# Fitting a helical minibinder to a head-to-tail stopper

The site on this head-to-tail stopper protein from Actinomycetes poses a mixed chemical problem. Its strands and loops present small hydrophobic patches, exposed backbone and charged side chains side by side. A binder must cover the nonpolar surface while replacing the hydrogen bonds that polar groups lose when water is displaced.

Target sequence: MRIDSPLPFHGNVVWLTREQGGRDTGPPPTPPDQDYAATGFVPPANATTGLASIVLRVQDRKAWRSPADAAWLVADNVPPHRVTDGDVIVLTEGRREVGYFHVEFVDPVV

Starting minibinder, 77 residues: METEEEKIERLIKEFAEYVKEYYPALWEDFQKNGTIDEEDEAAQSALSDFRAYFAFEVGREPSDEEAKELFLEVLRQ

Predicted structure:
């Protein structure tokens, strides 16, 4: 999928290596015409209390660290899914934590 | 206007093509064996992709049970 609307979370994604518990083969091989789709949560929430579907548009899809923009797909930006400047979103694929999205700033909604 | 059930039916068919294209080994293993290994990385990645596509198409998060059952239905296509 590729999201037509703006992605309000702006920052950098950092992927976990296999040794860190992440993907075996490196950064997700998202097709160039699609956005990366996964799940995530914002600490102190966890995968049980705050998991939601997220999309990332990653600038350099082969890099282990890259600028990226993100959005929740359906969750509102309120607890337990609230994202503010400086937050970290833990990215998950199933039970596996695959990366961190470091939020530098969030677009004003209103 | 497409109902939620119609969106899910369309999603299942479309995501089957997605799995064939991006997870061909997972697709072929399921066609042969009729099961998936929940610990398998490709299975976890494809299920996570399915959850996000469901949220995008249907407009709500699936339950864990719903996502697993519908994902198995995708693989049965």
């Amino acid at each position: 999928m590729r999201i037509d609307s703006p992605l309000p979370f702006h920052g950098n994604v950092v992927w976990l290596t296999r040794e860190q518990g992440g993907r075996d083969t490196g950064p997700p091989p998202t097709p160039p015409d699609q956005d990366y789709a996964a799940t995530g949560f914002v600490p102190p929430a966890n995968a049980t209390t705050g998991l939601a579907s997220i999309v990332l548009r990653v600038q350099d899809r082969k890099a282990w660290r890259s600028p990226a923009d993100a959005a929740w797909l359906v969750a509102d930006n309120v607890p337990p899914h609230r994202v503010t400047d400086g937050d970290v979103i833990v990215l998950t694929e199933g039970r596996r934590e695959v990366g961190y999205f470091h939020v530098e700033f969030v677009d004003p909604v209103v | 206007m497409e109902t939620e059930e119609e969106k899910i039916e369309r999603l299942i068919k479309e995501f089957a093509e997605y799995v064939k294209e991006y997870y061909p080994a997972l697709w072929e293993d399921f066609q042969k064996n009729g099961t998936i290994d929940e610990e398998d990385e490709a299975a976890q990645s494809a299920l996570s992709d399915f959850r996000a596509y469901f949220a995008f198409e249907v407009g709500r998060e699936p339950s864990d049970e719903e996502a697993k059952e519908l994902f198995l239905e995708v693989l049965r296509q």

All structures and outcomes here are computational predictions assessed at the interface, and none is a measurement. Each mutant is made from, and compared with, the current lead, initially the starting design, which has no reliable predicted pose. Residues belong to the binder unless marked as the target's.

## Helix 3 and the loop before it

The first mutant, D49→Y on helix 3, comes out ahead in the prediction and becomes the current lead. A pose now emerges, with Y49 resting on target M1 and A37 and hydrogen bonding to target Q34 and the M1 backbone. Tyrosine's ring and hydroxyl plausibly suit this mixed patch better than a charged aspartate.

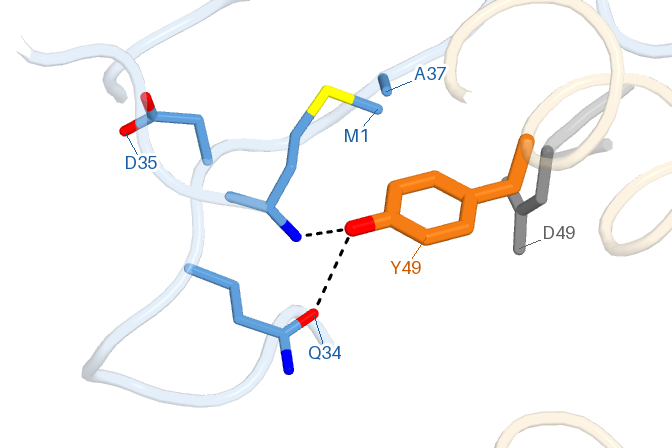
D49→Y near target M1, Q34 and A37, with the old side chain gray, the new one orange and target residues blue. Here and below, any dashes link polar atoms that lie close in one sampled model; some don't hold up in repeat predictions, and the text doesn't count them.

E39→D, in the loop before helix 3, comes out level and is not kept. Glutamate forms a salt bridge with target R95, whereas the shorter aspartate makes no lasting contact. That bridge seems to contribute little.

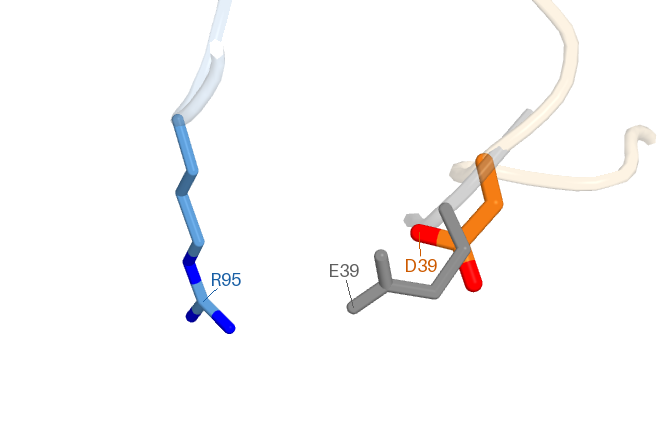
E39→D beside target R95.

With R51→I + F56→Y, both on helix 3, the design comes out ahead, and both changes are kept. R51 only grazes target T39, L51 and S53, and isoleucine still grazes T39 and S53. Y56 lies against target M1, I3 and L73 as phenylalanine does. Binder A52 gains contact with target A38, suggesting closer seating of the helix, though neither change can be credited alone.

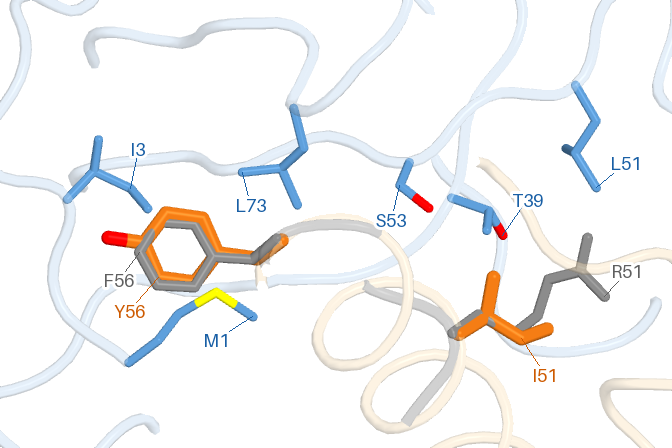
R51→I + F56→Y with target M1, I3, T39, L51, S53 and L73.

Y49→W comes out behind, so tyrosine stays. Tryptophan keeps target A37 and reaches T30 and P31, but gives up tyrosine's hydrogen bonds and its packing on target M1. Binder A52 also loses target A38. The larger ring may disturb the helix's seating.

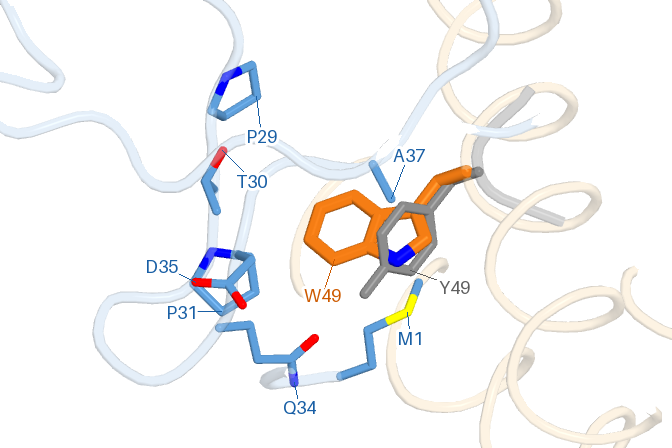
Y49→W among target M1, T30, P31, Q34 and A37.

## Helix 3 and the following loop against the strands

The prediction puts A52→S behind the current lead. Alanine, midway along helix 3, nestles against target A37 and A38. Serine instead hydrogen bonds to the target A38 backbone, while S48 loses its bond to the target G94 backbone and Y53 leaves target M1. The new bond apparently fails to repay those losses.

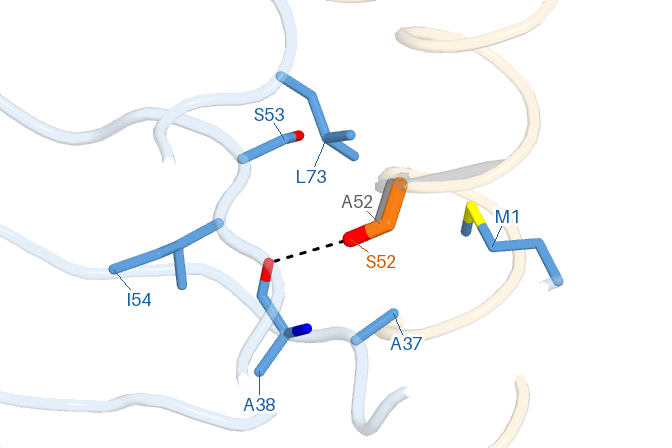
Binder A52→S near target A37 and A38.

S48→L + E61→Y comes out far behind and is discarded. In the current lead, S48 on helix 3 sits against target A38 and E93 and bonds to the G94 backbone. E61, in the following loop, lies on target A52 and S53, bonding to that serine's side chain and backbone. The mutant has no reliable pose, and either bulky replacement could be responsible.

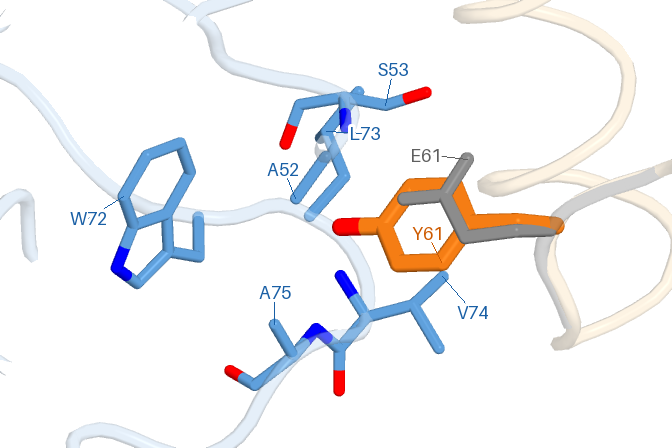
E61→Y, overlaid on the earlier design's pose, near target A52, S53 and V74.

A52→T comes out behind as well. Threonine retains alanine's contacts with target A37 and A38 and adds S53, yet the same S48 bond and Y53 packing disappear as with serine. Both results suggest a snug spot with little tolerance for extra bulk or a hydroxyl.

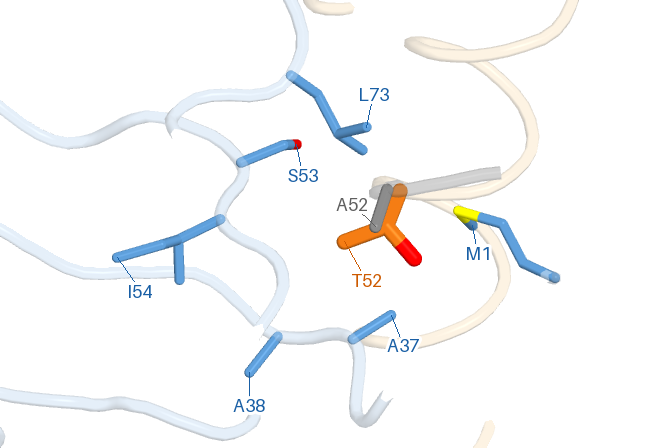
Binder A52→T near target A37, A38 and S53.

For A55→R, a turn further along helix 3, the prediction falls far behind. Alanine's methyl group touches target V74, while arginine leaves no dependable pose. A long, charged side chain probably cannot be accommodated against this hydrophobic residue.

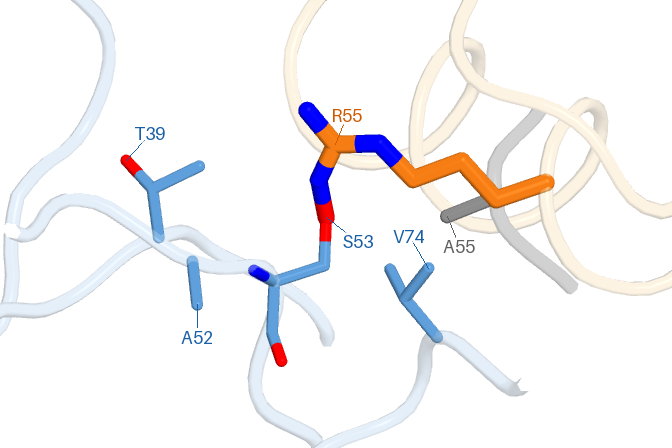
A55→R near target T39, A52, S53 and V74.

S48→R + E61→R also comes out far behind, with no credible pose. It replaces the serine that bonds to target G94 and the glutamate that bonds to target S53. Arginine could crowd the first spot and cannot accept hydrogen bonds at the second, but the two effects remain entangled.

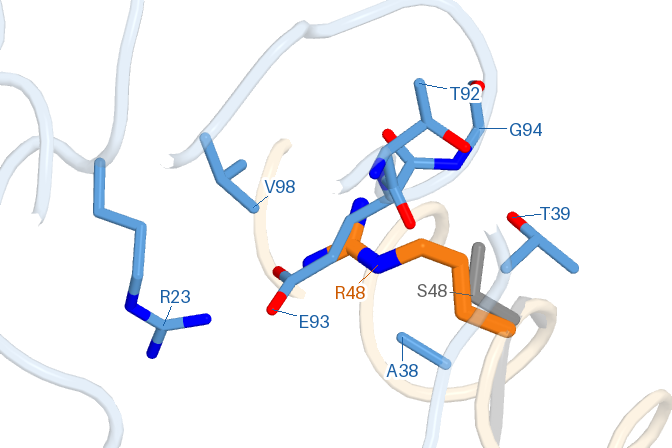
S48→R, overlaid on the earlier design's pose, near target A38, T39, E93 and G94.

On its own, E61→A comes out far behind. Trimming the side chain removes the carboxylate available to bond with target S53, and the pose again becomes unreliable. Since alanine adds no bulk, the likely cause is a lost anchor, which could also account for both paired changes involving E61.

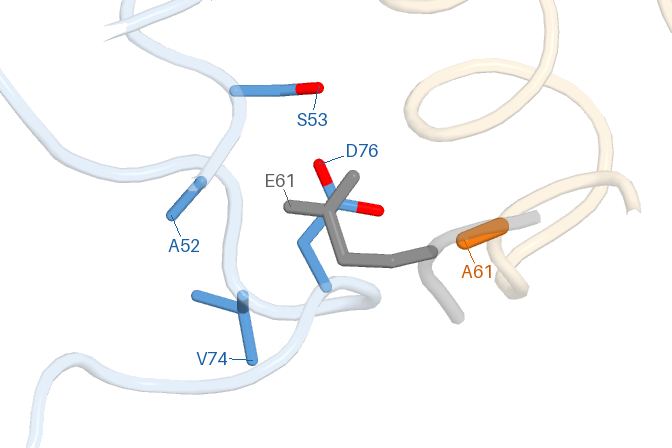
E61→A near target A52, S53 and V74.

## Along helix 3, toward the target's N-terminus

Y53→K on helix 3 comes out even, and tyrosine is retained. Both side chains lie against target M1. In this lead, lysine's hydrocarbon stem seems an adequate substitute for the ring.

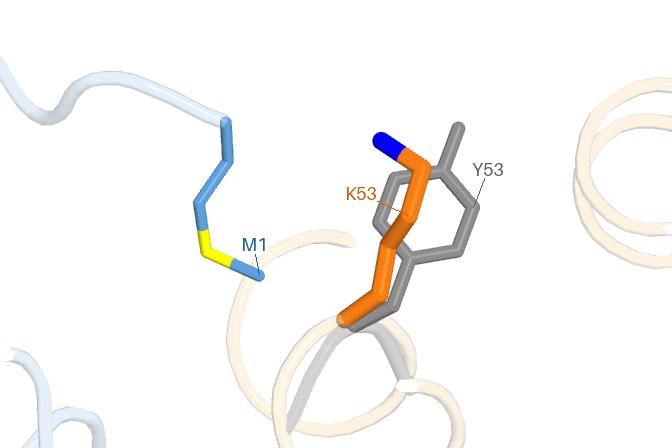
Y53→K beside target M1.

Q44→N + Y49→A, both on helix 3, comes out far ahead in the prediction and becomes the current lead. Q44 touches target G94 and bonds to R96, whereas the shorter N44 settles against target E93 and G94. A49 merely brushes target A37, giving up tyrosine's hydrogen bonds.

Other residues step in: Y53 now bonds to the target M1 backbone, and Y22 on helix 1 to target Q34. E41 trades its salt bridge with target R96 for a hydrogen bond to target T25. Removing the ring may make room for this rearrangement, although the contribution of N44 is not separated.

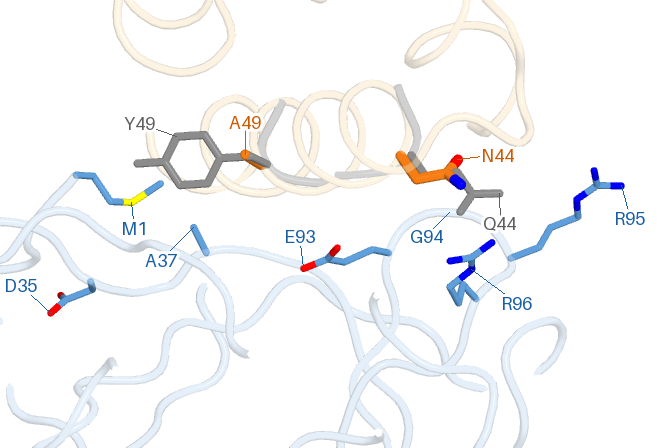
Q44→N + Y49→A with target M1, A37, E93, G94 and R96.

N33→E + A49→Y comes out far behind. Position 33, on helix 2, makes no stable target contact with either side chain. Y49 recovers its bonds to target M1 and Q34, and E41 its bridge to target R96. However, Y22 loses target Q34, and S45 loses hydrogen bonds to target R23 and E93.

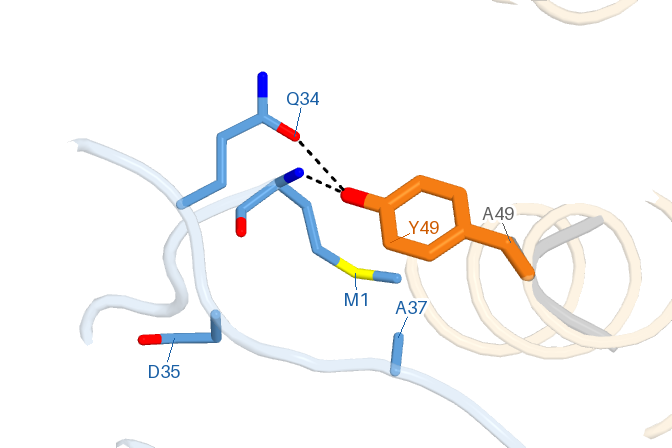
A49→Y near target M1, Q34 and A37.

The prediction likewise places A49→Y + K68→E far behind, so A49 stays. Position 68, on helix 4, has no lasting target contact before or after. Here Y49 rests only on target A37. E41 regains target R96, but S45 loses the same bonds and Y53 loses its bond to the target M1 backbone.

Both mutants implicate the restored tyrosine, though each also adds negative charge elsewhere. A residue that helps an early design can apparently obstruct a later one.

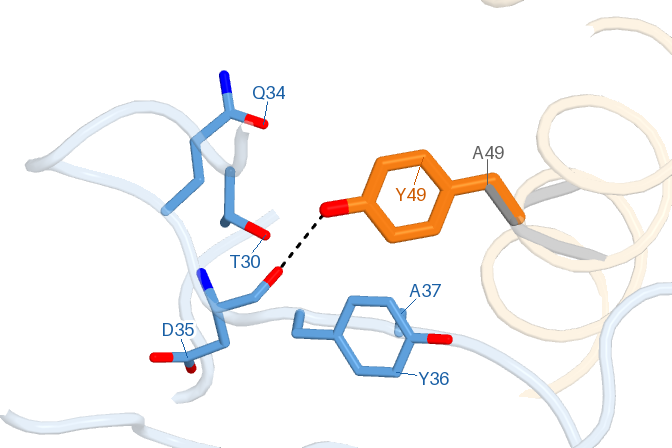
A49→Y near target T30, Q34, Y36 and A37.

L47→Y on helix 3 comes out ahead and is carried forward. Leucine has no persistent target contact, and tyrosine only skims target G94. E39 gains a salt bridge with target R96, while S45 loses its bonds to target R23 and E93, so those bonds appear dispensable. The contacts do not clearly explain the gain.

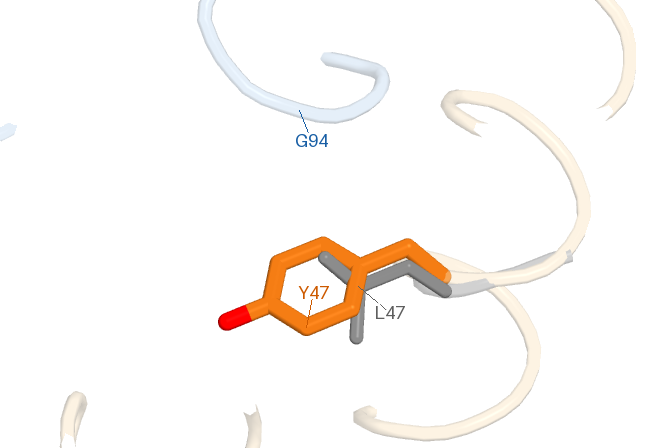
L47→Y beside target G94.

Y53→G + Y56→L comes out far behind and is not kept. By now Y53 covers target M1 and A37 and bonds to Q34 and the M1 backbone, while glycine scarcely reaches M1. L56 keeps target M1 and I3 but loses L73. Farther away, N44, S48 and binder A52 lose contacts with target G94, T39 and A38, respectively. Lost aromatic surface and glycine's tendency to loosen helices may both contribute.

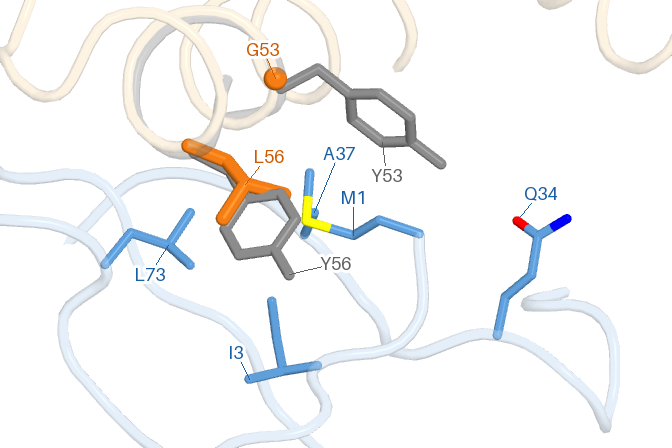
Y53→G + Y56→L with target M1, I3, Q34, A37 and L73.

## The assembled interface

The best design overall is the L47→Y mutant, which differs from the start by Q44→N + L47→Y + D49→A + R51→I + F56→Y. It comes out far ahead of the starting design, with a confidently predicted interface.

Final sequence: METEEEKIERLIKEFAEYVKEYYPALWEDFQKNGTIDEEDEAANSAYSAFIAYFAYEVGREPSDEEAKELFLEVLRQ

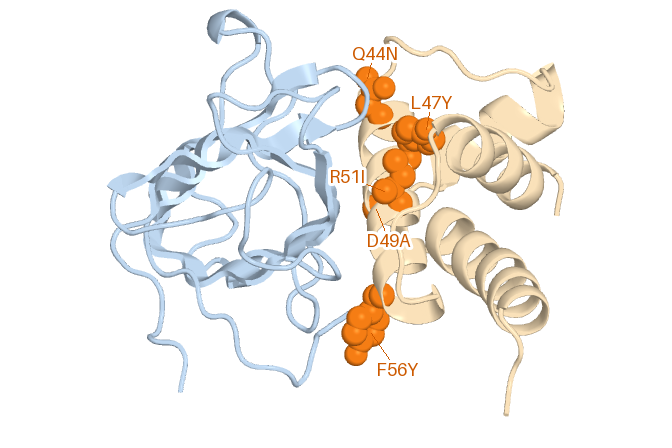
The final complex, with the target pale blue, the binder pale orange and side chains that differ from the start as orange spheres.

The predictions favor small side chains where helix 3 meets the target's strands and their neighbors: alanine at 52 against target A37 and A38, and alanine at 55 against target V74. Serine at 48, bonded to target T39 and G94, fits this pattern but is never changed alone. Beyond the helix, they strongly favor keeping glutamate at 61 to accept hydrogen bonds from target S53.

Near the target's N-terminus, the favored arrangement pairs alanine at 49 with tyrosines at 53 and 56, covering target M1, I3 and L73, while Y22 and Y53 bond to target Q34. N44, Y47 and I51 belong to the preferred combination, though their roles are less certain. E38, E39 and E41 form salt bridges with target R95, R96 and R23, respectively, but the one bridge probed directly appears expendable.

The predictions argue against hydroxyl-bearing replacements at 52, arginine at 55, replacing E61, removing both rings at 53 and 56, and probably a large ring at 49 once Y53 serves that patch.